# Side-chain requirements of a minibinder against the GTPase Der

The site on the bacterial GTPase Der posed a problem of mixed chemistry: nonpolar side chains lay among acidic residues and exposed backbone groups. A binder had to cover the nonpolar surface while leaving nearby polar groups either solvated or paired. Variants of a 63-residue minibinder were examined in turn, and each mutant was compared with the best design up to that point, termed the working design. All structures and binding effects were computed, and none was measured.

Target sequence: MADVFEFYNLGLGEPYAISSAERTGIGELLDKVIEYFPEIHDNDEEDDETVRIAVVGKPNVGKSSIINKLIGENRVIVSNIAGTTRDAVDTKVRHNGKDYIFVDTAGLRRKNKIKEDLEHYMIVRTVGAVEKADVTVLVIDGAEGITEQDAKIAGIAHERGKGMIIAVNKWDAVEKNDKTQNEYKKKIRNILSFMPYAEIIFISALTGQRLPKLYDTIDAVVANHAMRIQTGVLNEIMTQAVVMQQPPSDKGKQLRLYYITQVSVKPPTFVIFVNDKELMHFSYTRYIENQIRDAFGFAGTPLKFIIRERSEKNAGIK

Starting binder sequence: LTTQRLPNVTARQARRIRRLLRRRGLDWALAVGPGPGTYDVRLISRDRDAEEARAIAERVLAE

This is the structural model for those sequences.
């Protein structure tokens, strides 16, 4: 009995072997142990959390129109949330039985004939909204095309590890043929080469075209942003990646990757243990990332990699 | 690794599949894409676990 409790307290994977003893007193102990590891427990319950969304973009791309359409087509659960203030900056929406919060919407609902023309004001508001959100929806003008200012806005969300959806608005105004979406996506991928993970959707706030797809995309991106991969499956992918493309040698020393584990979510964060972290160059980290994305998707979310050094003696676990 | 595609999985079903897979001590991942009000799911497992993982997923989806 004491040995069983010791294993549970260490938080090792051996609780499964101990639970084979099955029955009442041990079941209650397992419940207590699980309460001390909220990361595991939270992963099971993240589907119940309300989604926080920031809608961002240049002036006049249709941000307020999108928000107004999303609100007008759904049951709004407006709570005059507290704060004695009349700054109801967030809008809660219920859509298909799920709750969503569109952050910092008070400024978007104000039809401002005096536009905030200065880039400084736009950036400050964008940072504020992105920091409050889990997922960012970057609205771009489909008729104008993606611009360098759009890329600056996207970078704010990328730096903060938030989920990213690129909503190409005004799609009803774009002349179309069979290949128009793919050509448009290619343009976006070229300009936003630093976020190939971003999901791209085509919508019209004017007509309501494809707005339900925005909700579906948000749901998937939120799930991917919180996704956790078991260590065994994760290491099988890294081992195969290393076999397919050997790490480069630098100054006669070969980079060795011992194992990988996921340490957090939102965004998914991985630690790769290596013999010498100075040998782990950005290009090889990107190669490992691409292999992970090929296997598991992670659409719409950035991935964070932390490289940690261990000697071969200390890496003997694997 | 074995990938099994599961269309039209609800959030509740996905949560239940994750719980059952974890309880069995399998190594897995449940990758999601958008579907109409649901998820398009890829259940990824080690080849040796694939049959058991499939049986768990199919049981949940049949409920």
């Amino acid at each position: 009995m004491a040995d069983v409790f010791e294993f549970y307290n260490l938080g090792l994977g051996e609780p499964y072997a101990i639970s084979s003893a099955e029955r009442t007193g041990i079941g209650e102990l397992l419940d207590k142990v699980i309460e001390y590891f909220p990361e595991i427990h939270d992963n099971d319950e993240e589907d119940d959390e309300t989604v926080r969304i920031a809608v961002v973009g240049k002036p006049n791309v249709g941000k307020s129109s999108i928000i107004n359409k999303l609100i007008g087509e759904n049951r709004v659960i407006v709570s005059n949330i507290a704060g004695t203030t009349r700054d109801a900056v967030d809008t809660k929406v219920r859509h298909n039985g799920k709750d969503y919060i569109f952050v910092d919407t008070a400024g978007l609902r104000r039809k401002n004939k005096i536009k905030e023309d200065l880039e400084h004001y736009m950036i400050v508001r964008t940072v504020g909204a992105v920091e409050k959100a889990d997922v960012t929806v970057l609205v771009i003008d489909g008729a104008e095309g993606i611009t360098e200012q759009d890329a600056k806005i996207a970078g704010i969300a990328h730096e903060r590890g938030k989920g990213m959806i690129i909503a190409v608005n005004k799609w009803d105004a774009v002349e179309k043929n069979d290949k128009t979406q793919n050509e448009y996506k290619k343009k976006i991928r070229n300009i936003l080469s630093f976020m190939p993970y971003a999901e791209i959707i085509f919508i019209s706030a004017l007509t309501g075209q494809r707005l339900p797809k925005l909700y579906d995309t948000i749901d998937a991106v939120v799930a991917n942003h919180a996704m956790r991969i078991q260590t065994g499956v994760l290491n099988e992918i890294m081992t195969q990646a290393v076999v397919m493309q050997q790490p480069p040698s630098d100054k006669g020393k070969q980079l060795r990757l011992y194992y990988i584990t996921q340490v957090s979510v939102k965004p998914p964060t991985f630690v790769i243990f290596v013999n010498d972290k100075e040998l782990m160059h950005f290009s090889y980290t990107r190669y490992i990332e691409n292999q992970i994305r090929d296997a598991f998707g992670f659409a719409g979310t950035p991935l964070k990699f932390i490289i940690r050094e261990r000697s071969e003696k200390n890496a003997g676990i694997k | 690794l074995t990938t099994q595609r599961l269309p039209n999985v609800t959030a509740r079903q996905a949560r239940r599949i994750r719980r059952l897979l974890r309880r069995r001590g399998l190594d897995w991942a449940l990758a999601v894409g958008p579907g109409p009000g649901t998820y398009d799911v890829r259940l990824i497992s080690r080849d040796r676990d694939a049959e058991e993982a499939r049986a768990i997923a199919e049981r949940v989806l049949a409920e």

## Strands 2 and 3 and their flanks

With A29M + G37I, the binder's predicted affinity fell sharply. Binder A29, in strand 2, had rested against target I229 and F296, while the backbone of loop residue G37 had hydrogen-bonded to target D216. The mutant could not be placed reliably. Methionine may have crowded a close contact, or β-branched isoleucine may have strained the loop.

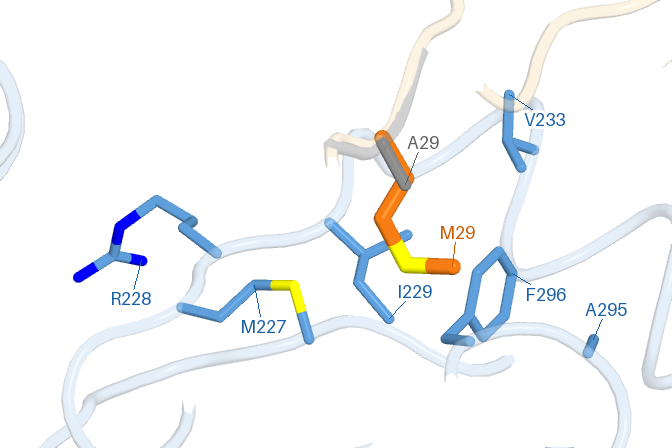
A29M laid onto the earlier pose, with the old side chain gray, the new one orange and target residues, including I229 and F296, blue. Here and below, any dashes link polar atoms that lie close in one sampled model; the discussion ignores those that don't recur across predictions.

The D27Q + A31P mutant was predicted to bind far more weakly than the working design. Binder D27 had hydrogen-bonded to the backbone of target G232, and binder A31 had touched target M227 and F296. No dependable pose remained. Proline lacks an amide hydrogen and could have disrupted strand 2, although it was not tested alone.

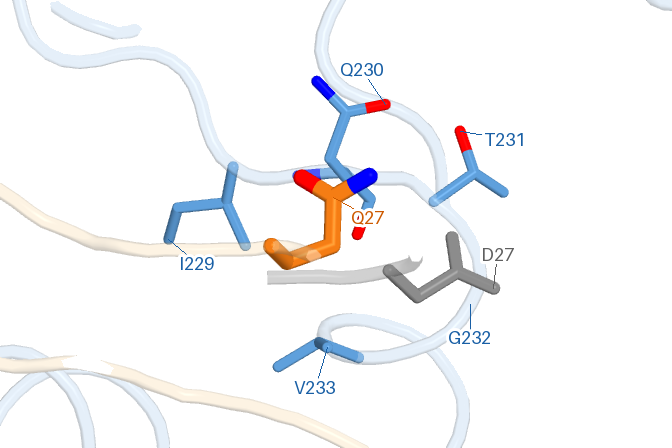
D27Q laid onto the earlier pose, beside target Q230, G232 and V233.

For D27Q + Y39F, predicted binding improved, and both edits were carried forward. Binder Q27 kept the bond to target G232 and added one to target D31, an acid that aspartate would tend to repel. Binder F39 retained target D219 and A223 and also reached A220, while binder R46 gained a salt bridge to target E28. Removing either the charge or the hydroxyl could have helped.

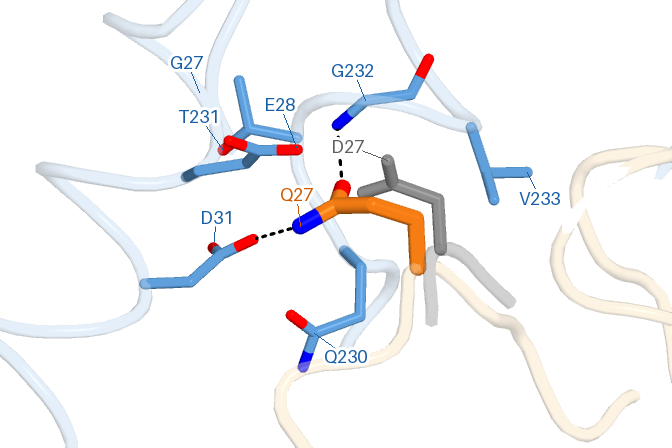
D27Q with target E28, D31, Q230 and G232.

When the binder carried G35I + F39I, its computed affinity dropped steeply. Binder G35 had only grazed target D216, whereas the F39 ring had covered target D219, A220 and A223. No reliable complex emerged. Isoleucine may have been a poor substitute for a flat ring on this helix, or too restrictive in the loop.

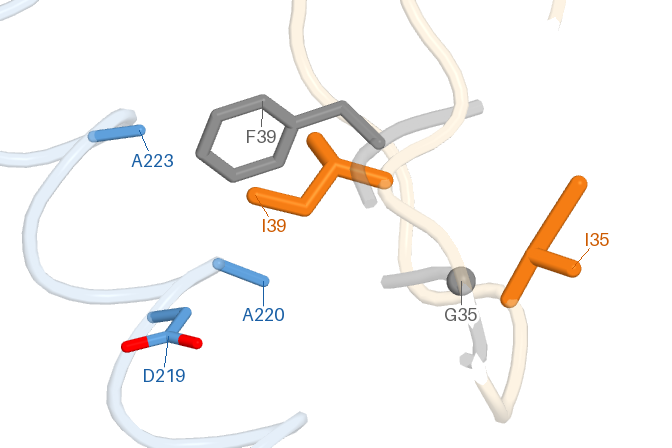
G35I + F39I with target D219, A220 and A223.

The R15A + R42I mutant was modelled as a much weaker binder, with no well-defined pose. Binder R15, in helix 1, had lain against target D47, and R42, in strand 3, had hydrogen-bonded to the backbone of target A295. Losing that donor or losing positive charge near an acidic surface could each account for the decline.

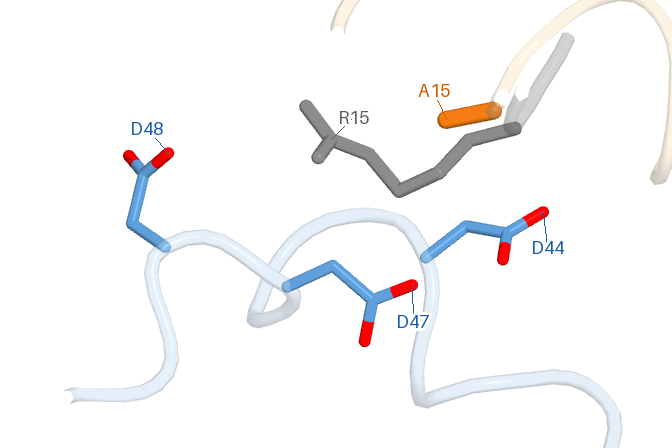
R15A laid onto the earlier pose, near target D44, D47 and D48.

## The N terminus, strand ends and helix 1

For L1M + R46L, computed binding improved, and this mutant became the working design. Binder M1 touched target V233, E236 and I237, as leucine had. In the loop after strand 3, binder L46 gave up the salt bridge to target E28, kept contact with E236 and gained V233. Added nonpolar packing plausibly outweighed the ion pair, but the edits were not separated.

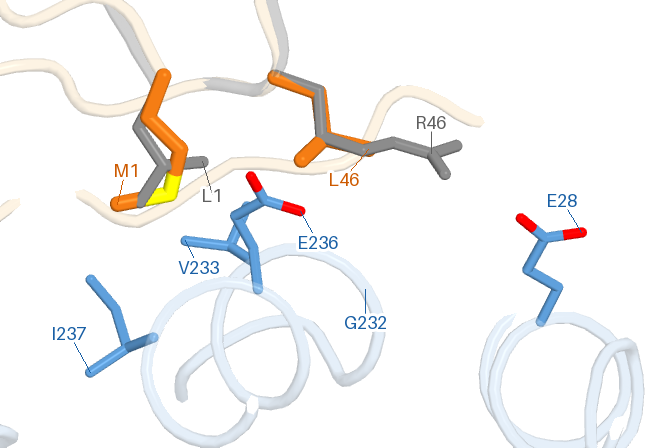
L1M + R46L with target E28, V233, E236 and I237.

With W28A, predicted affinity rose, and the edit was retained. Binder W28, in strand 2, had leaned on target Q230 and shared a main-chain hydrogen bond with it, whereas A28 merely brushed target M227. The pose shifted: binder R18 gained packing and a backbone-directed hydrogen bond at target A223, and binder Q27 left target G232, now lying against I229, Q230 and F296. Binder M1 exchanged packing on target E236 for a backbone hydrogen bond. Removing the bulky indole probably allowed a better overall seating, since alanine itself contributed little contact.

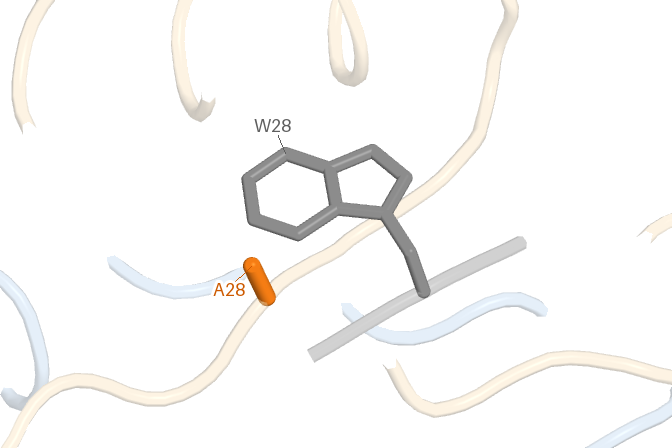
W28A, with the old binder laid onto the new pose and no target residue close enough to be drawn.

The R19K mutant was about equal to the working design in predicted binding and was not kept. In helix 1, binder R19 had formed a salt bridge with target E49, while lysine lay against target D44 and D47. This acidic stretch appeared to accept either cation.

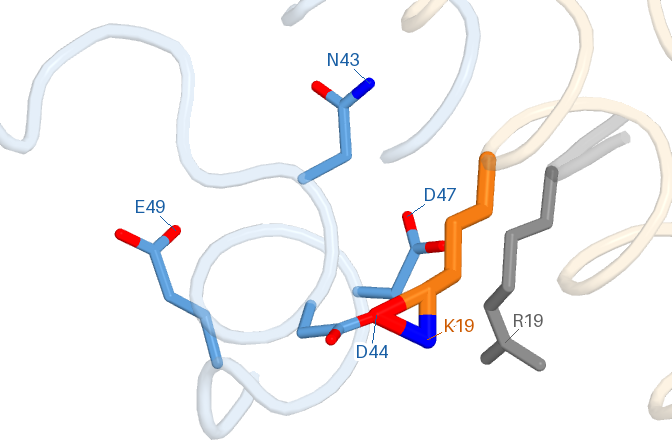
R19K with target N43, D44, D47 and E49.

For M1L + S45T, modelled binding held steady, and neither edit was adopted. Binder L1 kept target V233 and I237 and packed against E236 instead of hydrogen-bonding to it. Binder T45, like serine, only skimmed the target from strand 3. Contacts from binder L46 to target E236 and from binder D49 to target Q230 disappeared without evident net cost.

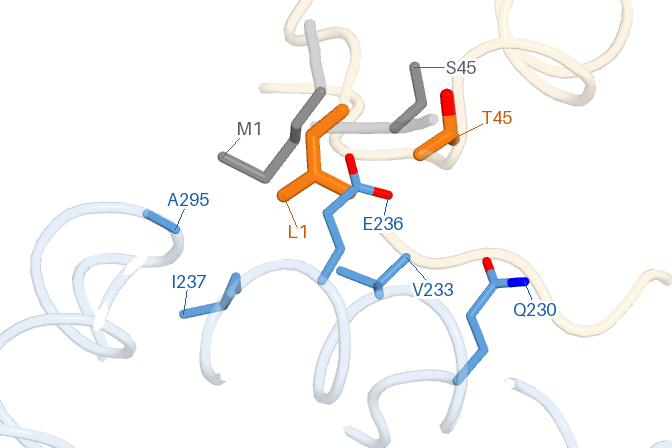
M1L + S45T with target Q230, V233, E236 and I237.

## The loop between strands 2 and 3

When the binder carried T38S, its predicted affinity was essentially unchanged, so threonine stayed. Binder T38 had made no persistent target contact, and serine scarcely reached target D216. The methyl group seemed dispensable, even though binder M1 lost its contact with target V233.

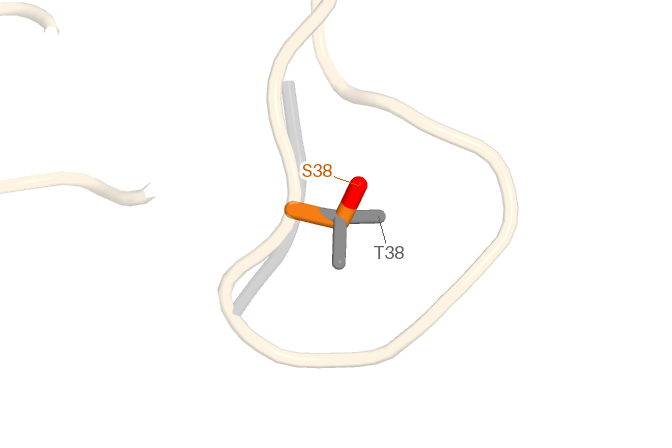
T38S, with no target residue close enough to be drawn.

The G37Y mutant matched the working design in computed binding and was set aside. Binder Y37 preserved the backbone hydrogen bond to target D216 and added packing against target H95 and N96, which brought no clear benefit. Glycine was thus not essential in this pose, and bulk at position 37 was a doubtful explanation for the A29M + G37I result.

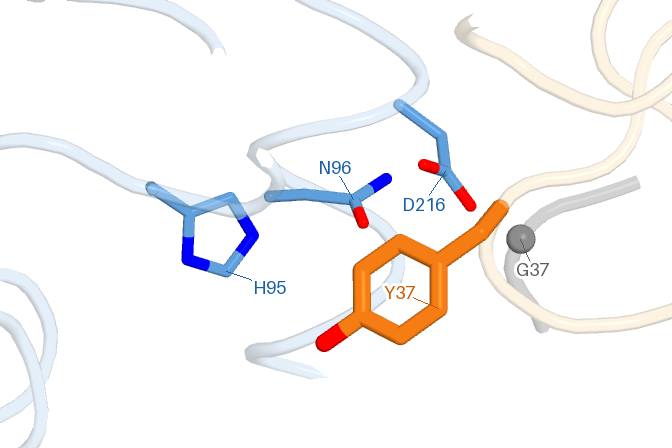
G37Y with target H95, N96 and D216.

For G35A + F39H, predicted binding stayed level, leaving the working design in place. Binder A35 remained at the fringe of target D216. Binder H39 traded packing on target D216 and D219 for a hydrogen bond to the D216 backbone and contact with A220. Binder R15 also gained a bond to the backbone of target N96, and binder R19 a salt bridge to target D48. Histidine may have sufficed because it preserved a flat ring.

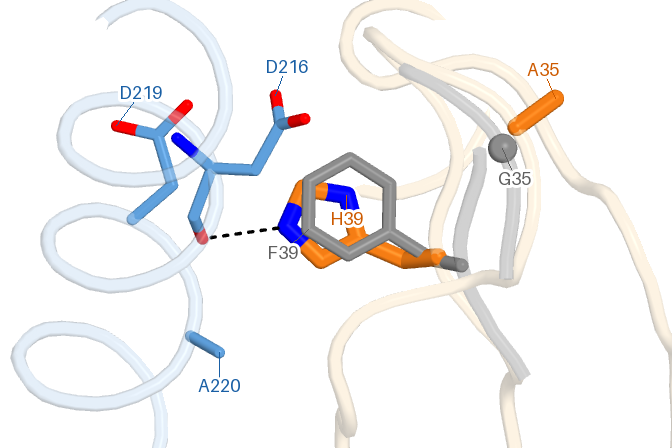
G35A + F39H with target D216, D219 and A220.

## The interface rim and strand 3

With R22M + L46F, predicted affinity fell. Binder R22, in helix 1, had sat near the like-charged target R228, and methionine made no lasting contact. Binder F46 kept target G232 and V233 but lost E236, and binder D49 lost its hydrogen bond to target Q230. New contacts elsewhere, with target A220, M227 and D294, did not compensate. The ring may have fitted less well than leucine, although a cost from R22M could not be excluded.

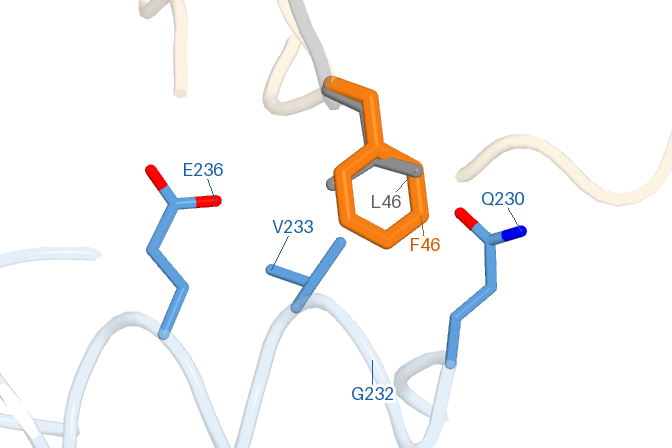
L46F, with the old binder laid onto the new pose, beside target Q230, G232, V233 and E236.

The L26G + R42P mutant was computed to be a far weaker binder and had no trustworthy pose. Binder loop residue L26 had only brushed target Q230, whereas R42 had hydrogen-bonded to the backbone of target A295 and F296. Proline removed that donor and may have distorted strand 3, while glycine may have loosened the loop. As before, R42 was not changed alone.

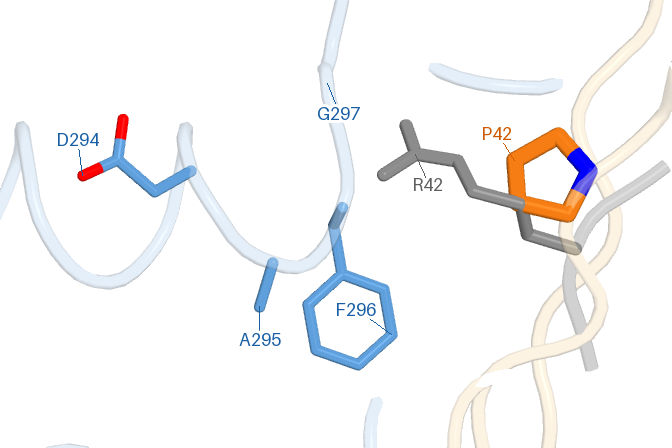
R42P laid onto the earlier pose, beside target D294, A295, F296 and G297.

For M1L + P36E, predicted binding held steady, and the pair was not carried forward. Binder L1 again lay on target V233, E236 and I237. Binder P36 had hardly touched target D216, and glutamate in this loop position met target P212. Binder L46 lost contact with target E236. These exchanges were apparently minor or offsetting.

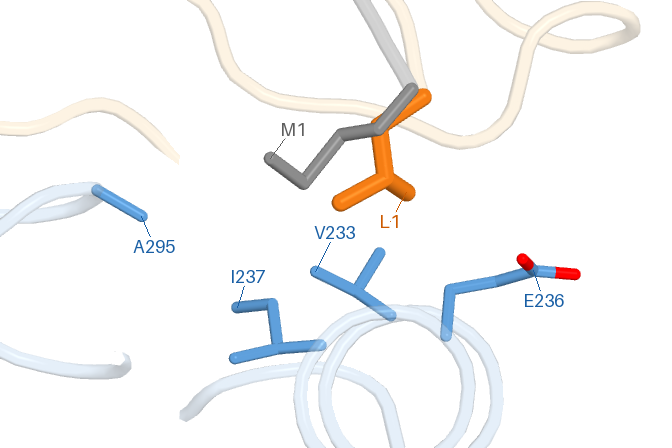
M1L with target V233, E236, I237 and A295.

When the binder carried M1K + P36N, its modelled affinity remained about the same, and the working design stood. Binder K1 kept the backbone bond to target E236 and contact with I237, but lost V233. Binder N36 skimmed target P212, K213 and D216, while the backbone of binder G35 gained a bond to target K213. The aliphatic stem of lysine may have partly replaced methionine.

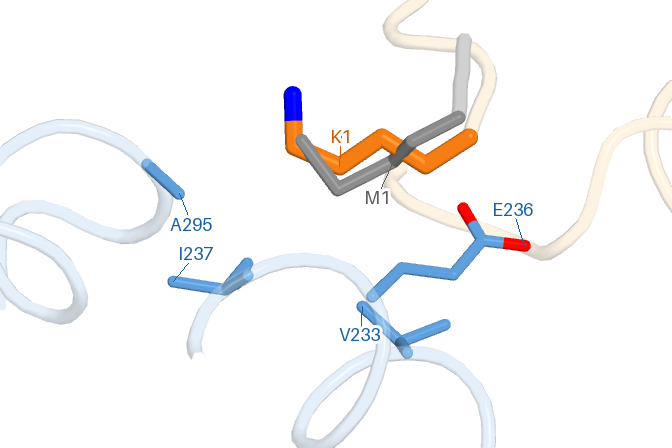
M1K with target V233, E236, I237 and A295.

The L26E mutant was a weaker predicted binder than the working design. Both leucine and glutamate made only marginal contact with target Q230. However, neighboring binder Q27 lost its packing on target I229 and its hydrogen bonds to Q230. Binder Q27 and A29 gained contact with target M227, and binder M1 with target E236. The new charge probably acted indirectly, by unsettling the start of strand 2.

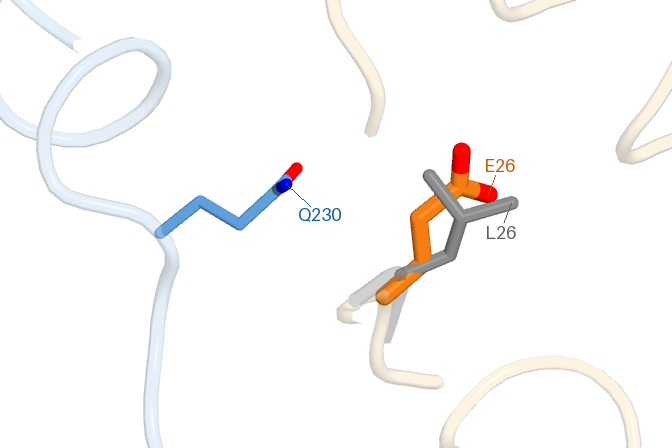
L26E beside target Q230.

## The assembled interface

The best design overall was the one obtained with W28A, which carried L1M + D27Q + W28A + Y39F + R46L. It was predicted to bind far better than the start, and its interface was modelled with confidence.

Final binder sequence: MTTQRLPNVTARQARRIRRLLRRRGLQAALAVGPGPGTFDVRLISLDRDAEEARAIAERVLAE

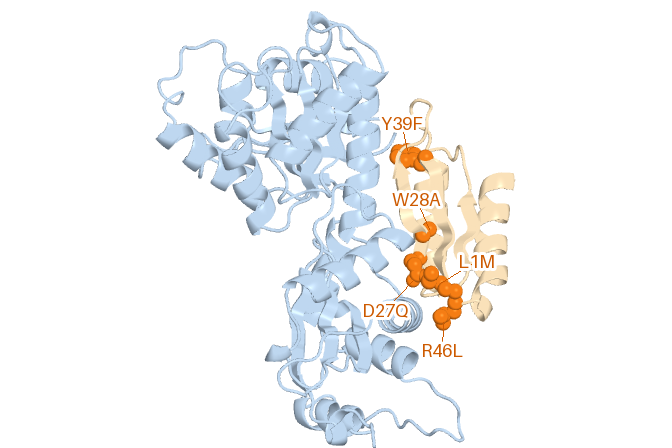
The whole final complex, with the target pale blue, the binder pale orange and side chains that differ from the start as orange spheres.

The predictions favored an interface carried by binder strands 2 and 3. Binder Q27, A29 and I44 gathered around target F296, with the neutral amide of Q27 also bonding to target Q230, and alanine was preferred to tryptophan at binder position 28. Binder R42 supplied hydrogen bonds to the backbone of target A295 and F296. Along the target helix from K213 to A223, the favored design placed nonpolar L30 and V32, a backbone bond from position 37, and a flat ring at 39, where phenylalanine or histidine served. Near target V233, it placed leucine at binder position 46.

Binder positions 1, 19, 36, 38 and 45 accepted the substitutions tried on this design without clear predicted gain, as did 35 with alanine and 37 with tyrosine. The predictions argued directly against glutamate at binder position 26. Less certainly, because the edits came in pairs, they argued against proline in the strands, loss of R42, methionine at 29, isoleucine at 35, 37 or 39, and phenylalanine at 46.